# Reading an antibody interface on a response regulator receiver protein

The binder covers a patch of helices and loops on a response regulator receiver protein from Pseudomonadota. The patch is rich in acidic side chains, with exposed aromatic and aliphatic groups among them.

Target sequence: MMSKQVLYVEDNEDNVYMLSRRLKRKGWEVDVAFTGEDGVKMASDKAYDLILMDLSLPGIDGWQATQILRDKGVATPIIALSAHAMQEHIDQAISAGANDFDSKPVDFTRLLEKMSKLGE

Starting antibody Fv: VH: EVQLVQSGAEVKKPGASVKVSCKASGYIFDFYSIHWVRQAPGQGLEWIGGINLIVNEIYYRRKFQGRVTMTADTSTSTVYMELSSLRSEDTAVYYCARARRPSTSLAAALGYWGQGTLVTVSS VL: DVQVTQSPSSLSASVGDRVTITCRSSQSLLDEFGFNKLSWYLHKPGKAPQLLIYDASKRESGVPDRFSGSGSGTDFTLTISSLQPEDFATYYCLQYYELPLTFGQGTKVEIK

Modelled complex:
Amino acid sequence: MMSKQVLYVEDNEDNVYMLSRRLKRKGWEVDVAFTGEDGVKMASDKAYDLILMDLSLPGIDGWQATQILRDKGVATPIIALSAHAMQEHIDQAISAGANDFDSKPVDFTRLLEKMSKLGE
Amino acid sequence: EVQLVQSGAEVKKPGASVKVSCKASGYIFDFYSIHWVRQAPGQGLEWIGGINLIVNEIYYRRKFQGRVTMTADTSTSTVYMELSSLRSEDTAVYYCARARRPSTSLAAALGYWGQGTLVTVSS
Amino acid sequence: DVQVTQSPSSLSASVGDRVTITCRSSQSLLDEFGFNKLSWYLHKPGKAPQLLIYDASKRESGVPDRFSGSGSGTDFTLTISSLQPEDFATYYCLQYYELPLTFGQGTKVEIK
Repeated sequence: MMSKQVLYVEDNEDNVYMLSRRLKRKGWEVDVAFTGEDGVKMASDKAYDLILMDLSLPGIDGWQATQILRDKGVATPIIALSAHAMQEHIDQAISAGANDFDSKPVDFTRLLEKMSKLGE
Repeated sequence: EVQLVQSGAEVKKPGASVKVSCKASGYIFDFYSIHWVRQAPGQGLEWIGGINLIVNEIYYRRKFQGRVTMTADTSTSTVYMELSSLRSEDTAVYYCARARRPSTSLAAALGYWGQGTLVTVSS
Repeated sequence: DVQVTQSPSSLSASVGDRVTITCRSSQSLLDEFGFNKLSWYLHKPGKAPQLLIYDASKRESGVPDRFSGSGSGTDFTLTISSLQPEDFATYYCLQYYELPLTFGQGTKVEIK
């Protein structure tokens, strides 16, 4: 038996609290980083099955964090999350190395489907 | 509003222990590290250690290793610092402080502070 | 351990004066992401310390704009552009680049 491990990178503590609880109820082990910097360090130090990367982060943003992880050779699947679903933001996230994109506020069913597909 | 409210002043004899509490409110308790800092009379601020509940990390400055214990009670949002084998040089005001932002790291700026607890160690 | 040393240890100043306090670190506090991990605090007797500046130059919310921080790497400065009566206090720098966290020895700003 192997639990799926996700790293959730998000600075808003209410979003972290709510989404982490929902993911845990669906069988995910959830680690949290509250900054892009912490996200980069954690994803570099531990092998996760998936990363949820909020793009609007204090310090280095989620696009920068994604690019740094890819530059470091971290291949872990990344779903970028953003309140701004403009095509330019989606394109920039994919160009930085994200594998998929989802909008905020989170549609939990849709997010879970993407997470299940990429976390295989 | 973020508040850290500490327990009251203590007078102790050498060799005793003291346990200072720090009750937190106004934020999600588990997401921020709590640090302890003291100031002895005529001296500067001295970091003692900290506790991060996200990753269950505790770090004590070497000077205090073996004499200090930090614990937390999430049900009451309270952190405790116990200092044992007290000596006169442990006389100080003890502060708890919360990290400025939520993090899994204890390396942080200290954004909010308790009012301080005077611990006096005398014969 | 990283050591930080403040200068001067004390100074006398009048209301309206420009005050400069320095903090020097035994090693660079600039992290791999470009942030200088140094903070400044104000401390008055009988009161809790108050965070003024974080990441060397960023003013904490609610801190008056007469307070500013500058510097990078090993050399950092806190500046008070026009000293006010409530600014007579002891000021501390704190490095948080690595554990253990270490304070400078403090700079006491006294009324002249």

The target's helices supply Glu13, Asp14, Val16, Tyr17, Glu37, Asp38, Val40, Lys41, Met42 and Ile68, and its loops add Phe34, Thr35, Pro58, Gly59 and Ile60. Numbering runs sequentially along each chain, and binder residues are marked VH or VL.

Every verdict on binding here is computed from predicted structures, and nothing is measured. Each design is made from and compared with the reference, the best so far, which is initially the starting Fv.

## Design 1

Q: What happens on changing VL phenylalanine 35 to lysine in CDR-L1?

A: Computed binding goes down sharply. The ring lies against the target's Glu37 and Gly59, whereas the lysine variant cannot be placed reliably. A positive charge might seem suited to a glutamate neighbour, but a flat packing surface apparently matters more.

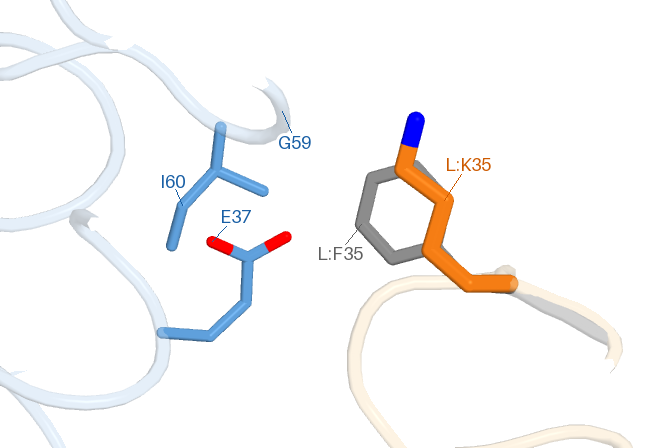
VL phenylalanine 35 to lysine, overlaid on the reference pose near target Glu37, Gly59 and Ile60, with the old side chain gray, the new orange and the target blue. These views use one predicted model apiece and draw its polar contacts as dashes; the text counts only contacts that most of the models share.

## Design 2

Q: How does VH isoleucine 28 to tyrosine, in CDR-H1, fare?

A: Predicted affinity is much higher, and this becomes the reference. Isoleucine touches only the target's Glu13, through packing and a backbone hydrogen bond. Tyrosine gives up that bond but lies across Glu13, Asp14 and Tyr17 and hydrogen bonds to Asp14. Its longer reach probably explains the gain, despite VL Phe33 losing contact with target Ile68.

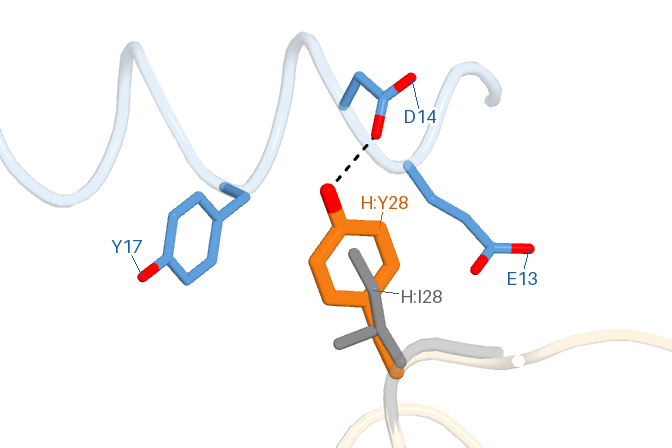
VH isoleucine 28 to tyrosine beside target Glu13, Asp14 and Tyr17.

## Design 3

Q: What follows from combining VH phenylalanine 31 to asparagine, VH proline 102 to valine and VL phenylalanine 35 to arginine?

A: The calculation strongly disfavors it, and no dependable pose emerges. In the reference, VH Phe31 of CDR-H1 spans the target's Glu13, Val16, Tyr17 and Phe34, and VH Pro102 of CDR-H3 also meets Phe34. Removing two interface rings is plausibly costly, though the three effects cannot be separated.

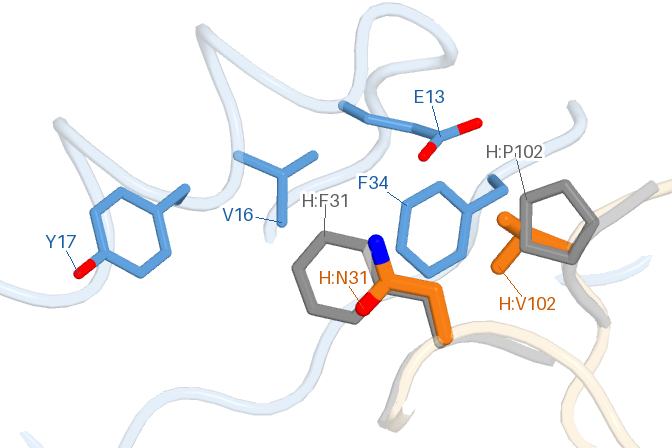
VH phenylalanine 31 to asparagine and proline 102 to valine, overlaid on the reference pose near target Glu13, Val16, Tyr17 and Phe34.

## Design 4

Q: Within CDR-H3, what about VH proline 102 to tyrosine with VH serine 103 to histidine?

A: This pair comes out far behind in the prediction. The proline rests on target Phe34 and the serine hydrogen bonds to target Asp38, but the variant's placement is uncertain. Larger side chains may crowd the interface, or losing proline may loosen the loop.

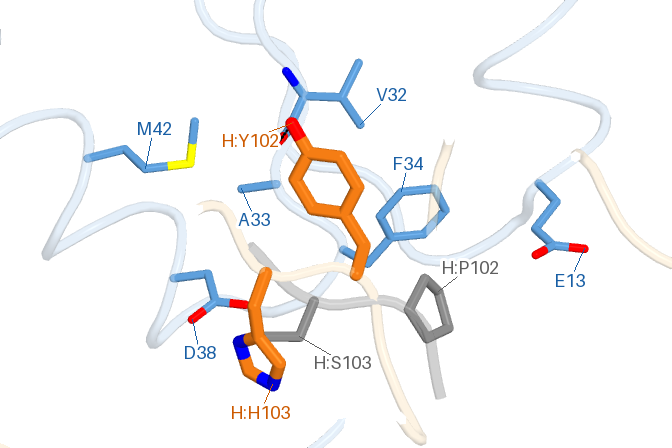
VH proline 102 to tyrosine and serine 103 to histidine, with target residues including Phe34, Asp38 and Met42.

## Design 5

Q: Suppose we change VH tyrosine 28 to isoleucine and, in CDR-H2, VH isoleucine 54 to valine and VH asparagine 56 to glycine?

A: This is expected to be a weaker binder. VH position 28 again reaches only target Glu13. The valine still meets target Phe34, VH position 56 makes no lasting contact either way, and VH Thr104 gains a hydrogen bond to target Asp38. Given design 2, losing the tyrosine is the likeliest cause.

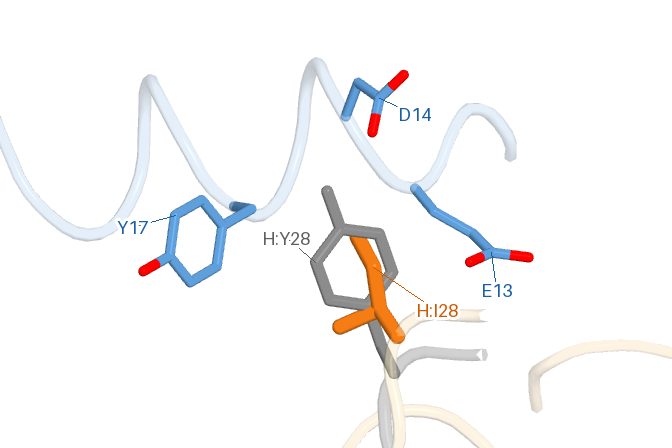
VH tyrosine 28 to isoleucine beside target Glu13, Asp14 and Tyr17.

## Design 6

Q: What does VH tyrosine 32 to lysine do in CDR-H1?

A: Predicted affinity is much lower. Tyrosine both hydrogen bonds to and rests against target Glu13, and lysine replaces this with a salt bridge. An ion pair made by a flexible side chain may not repay the lost packing and the cost of shedding water.

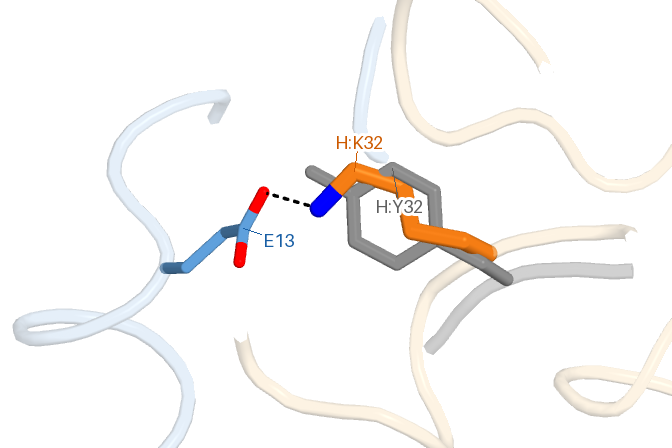
VH tyrosine 32 to lysine beside target Glu13.

## Design 7

Q: Where do VH phenylalanine 31 to lysine, VH isoleucine 54 to leucine and VH threonine 104 to isoleucine leave us?

A: Computed binding is about level, so the reference stays. The lysine keeps only target Phe34, and VH Tyr28 loses its packing against target Asp14 and Tyr17. The leucine still meets Phe34.

In CDR-H3, threonine touches only target Met42, while isoleucine adds Asp38 and Lys41, plus a backbone hydrogen bond to Asp38. VL Phe33 and VL Phe35 pick up target Ile68 and Ile60, respectively. Gains and losses seem to cancel.

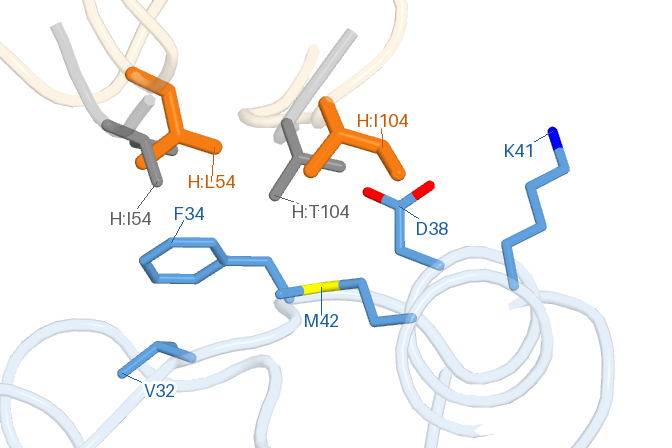
VH threonine 104 to isoleucine and isoleucine 54 to leucine near target Phe34, Asp38, Lys41 and Met42.

## Design 8

Q: How about VH phenylalanine 31 to leucine with VH serine 103 to glycine?

A: Computed binding drops steeply, and the model finds no convincing arrangement. Leucine is hydrophobic but lacks the ring's broad face, and glycine has no hydroxyl to offer target Asp38. Either loss could be responsible.

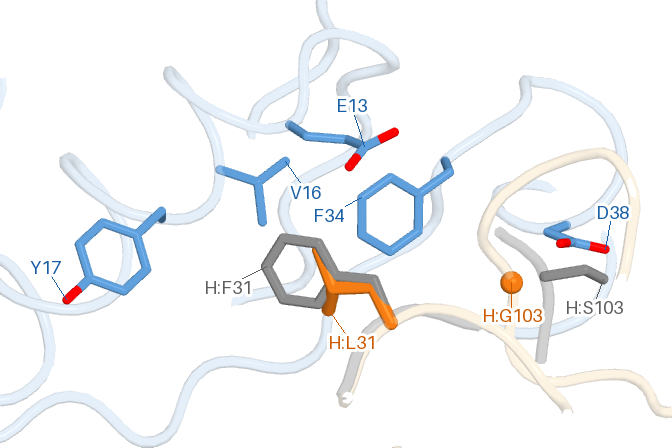
VH phenylalanine 31 to leucine and serine 103 to glycine, overlaid on the reference pose near target Tyr17, Phe34 and Asp38.

## Design 9

Q: What do you expect from VH phenylalanine 31 to asparagine, VH isoleucine 54 to valine and VL phenylalanine 35 to aspartate?

A: The set is heavily disfavored by the calculation. Without a trustworthy pose, we can only infer why: two packing rings are gone, and the aspartate would bring negative charge close to target Glu37.

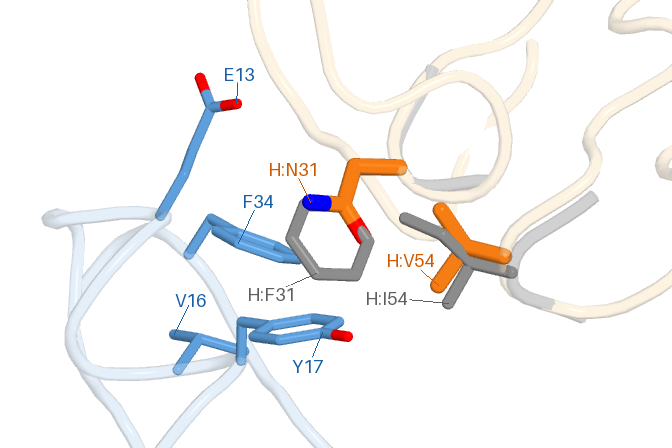
VH phenylalanine 31 to asparagine and isoleucine 54 to valine, overlaid on the reference pose near target Glu13, Val16, Tyr17 and Phe34.

## Design 10

Q: How does VH tyrosine 32 to tryptophan fare alongside VH arginine 101 to lysine in CDR-H3?

A: It comes out behind in the prediction. Tryptophan keeps the hydrogen bond and packing with target Glu13, and lysine touches target Thr35 as arginine does. The contacts do not explain the decline.

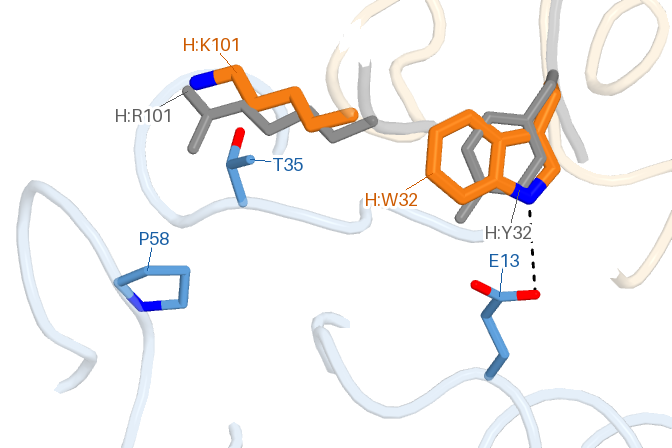
VH tyrosine 32 to tryptophan and arginine 101 to lysine near target Glu13, Thr35 and Pro58.

## Design 11

Q: What happens with VH phenylalanine 31 to lysine alone?

A: We expect a far weaker binder. The ring bridging target Glu13, Val16, Tyr17 and Phe34 is gone, and the pose becomes unreliable. This suggests that the other two changes in design 7 compensate for a harmful lysine.

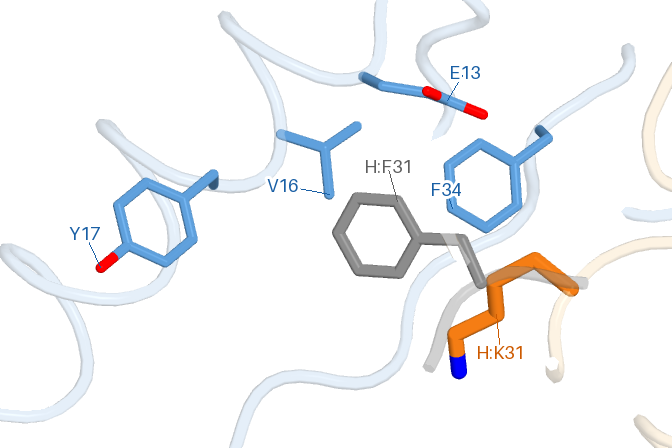
VH phenylalanine 31 to lysine near target Glu13, Val16, Tyr17 and Phe34.

## Design 12

Q: What if we pair VH phenylalanine 31 to asparagine with VL phenylalanine 33 to asparagine?

A: Predicted affinity is far lower, with no well-defined complex. In the reference, VL Phe33 of CDR-L1 sits against target Glu37, Val40, Lys41 and Ile60. Small amides probably cannot replace such broad packing, although the VL change is not isolated here.

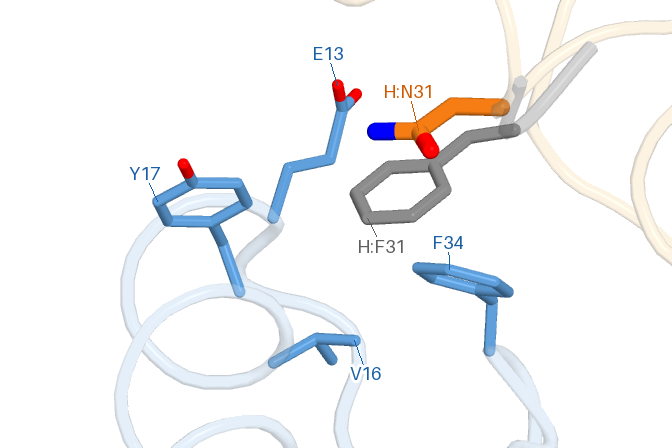
VH phenylalanine 31 to asparagine, overlaid on the reference pose near target Glu13, Val16, Tyr17 and Phe34.

## Design 13

Q: What comes of VH tyrosine 32 to histidine with VH isoleucine 54 to leucine?

A: The calculation favors the pair, which becomes the reference. Histidine preserves the hydrogen bond and packing with target Glu13, and leucine stays on target Phe34. Elsewhere, VL Phe33 gains target Ile68 and VL Phe35 gains target Ile60. The Fv may sit more snugly, but neither change can take sole credit.

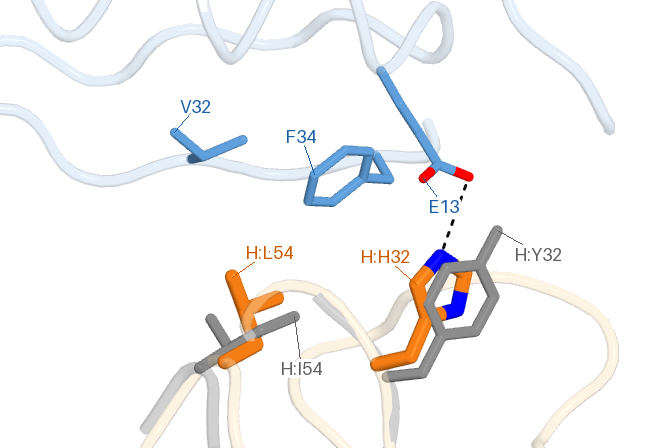
VH tyrosine 32 to histidine and isoleucine 54 to leucine near target Glu13, Val32 and Phe34.

## Design 14

Q: What about VH histidine 32 to tyrosine, VH asparagine 56 to aspartate and VH threonine 104 to isoleucine?

A: Computed binding goes up, and all three are kept. Tyrosine engages target Glu13 as histidine does, and VH position 56 still has no persistent partner. In this reference, threonine already has a backbone hydrogen bond to target Asp38 and touches Met42. Isoleucine retains both and adds packing against Asp38, a plausible but unisolated source of the gain.

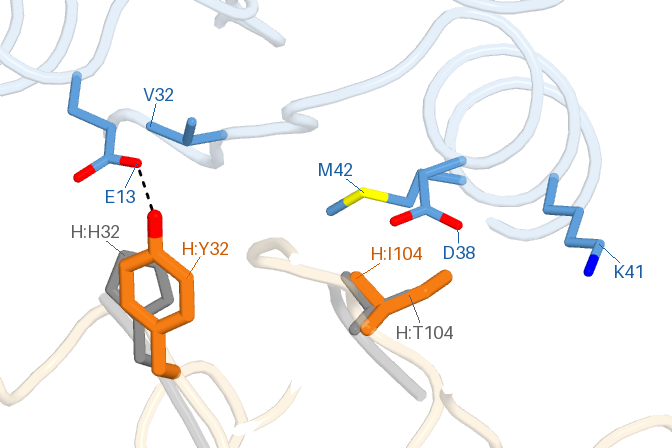
VH threonine 104 to isoleucine and histidine 32 to tyrosine near target Glu13, Asp38, Lys41 and Met42.

## What this target wants

Design 14 is the best of the series, with predicted affinity far above the start. It differs by VH Tyr28, Leu54, Asp56 and Ile104.

Final sequence: VH: EVQLVQSGAEVKKPGASVKVSCKASGYYFDFYSIHWVRQAPGQGLEWIGGINLLVDEIYYRRKFQGRVTMTADTSTSTVYMELSSLRSEDTAVYYCARARRPSISLAAALGYWGQGTLVTVSS VL: DVQVTQSPSSLSASVGDRVTITCRSSQSLLDEFGFNKLSWYLHKPGKAPQLLIYDASKRESGVPDRFSGSGSGTDFTLTISSLQPEDFATYYCLQYYELPLTFGQGTKVEIK

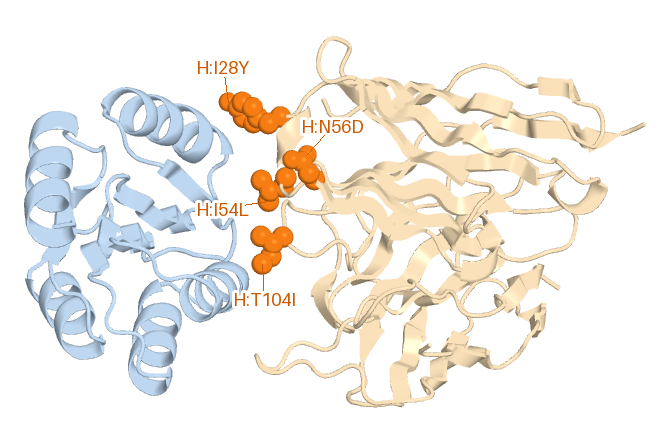
The whole final complex, target pale blue and binder pale orange, with side chains that differ from the start as orange spheres.

The predictions favor aromatic packing across this acidic surface. Single changes support VH Tyr28 reaching target Asp14 and Tyr17, VH Phe31 spanning Val16, Tyr17 and Phe34, and VL Phe35 lying against Glu37 and Gly59. At VH position 32, they favor a ring that hydrogen bonds to target Glu13, either tyrosine or histidine.

On the less direct evidence of combined changes, they favor hydrophobic VH Leu54, VH Ile104 and VL Phe33, and retaining VH Arg101, Pro102 and Ser103. They disfavor trading interface rings for small polar or charged side chains, even where a salt bridge can form.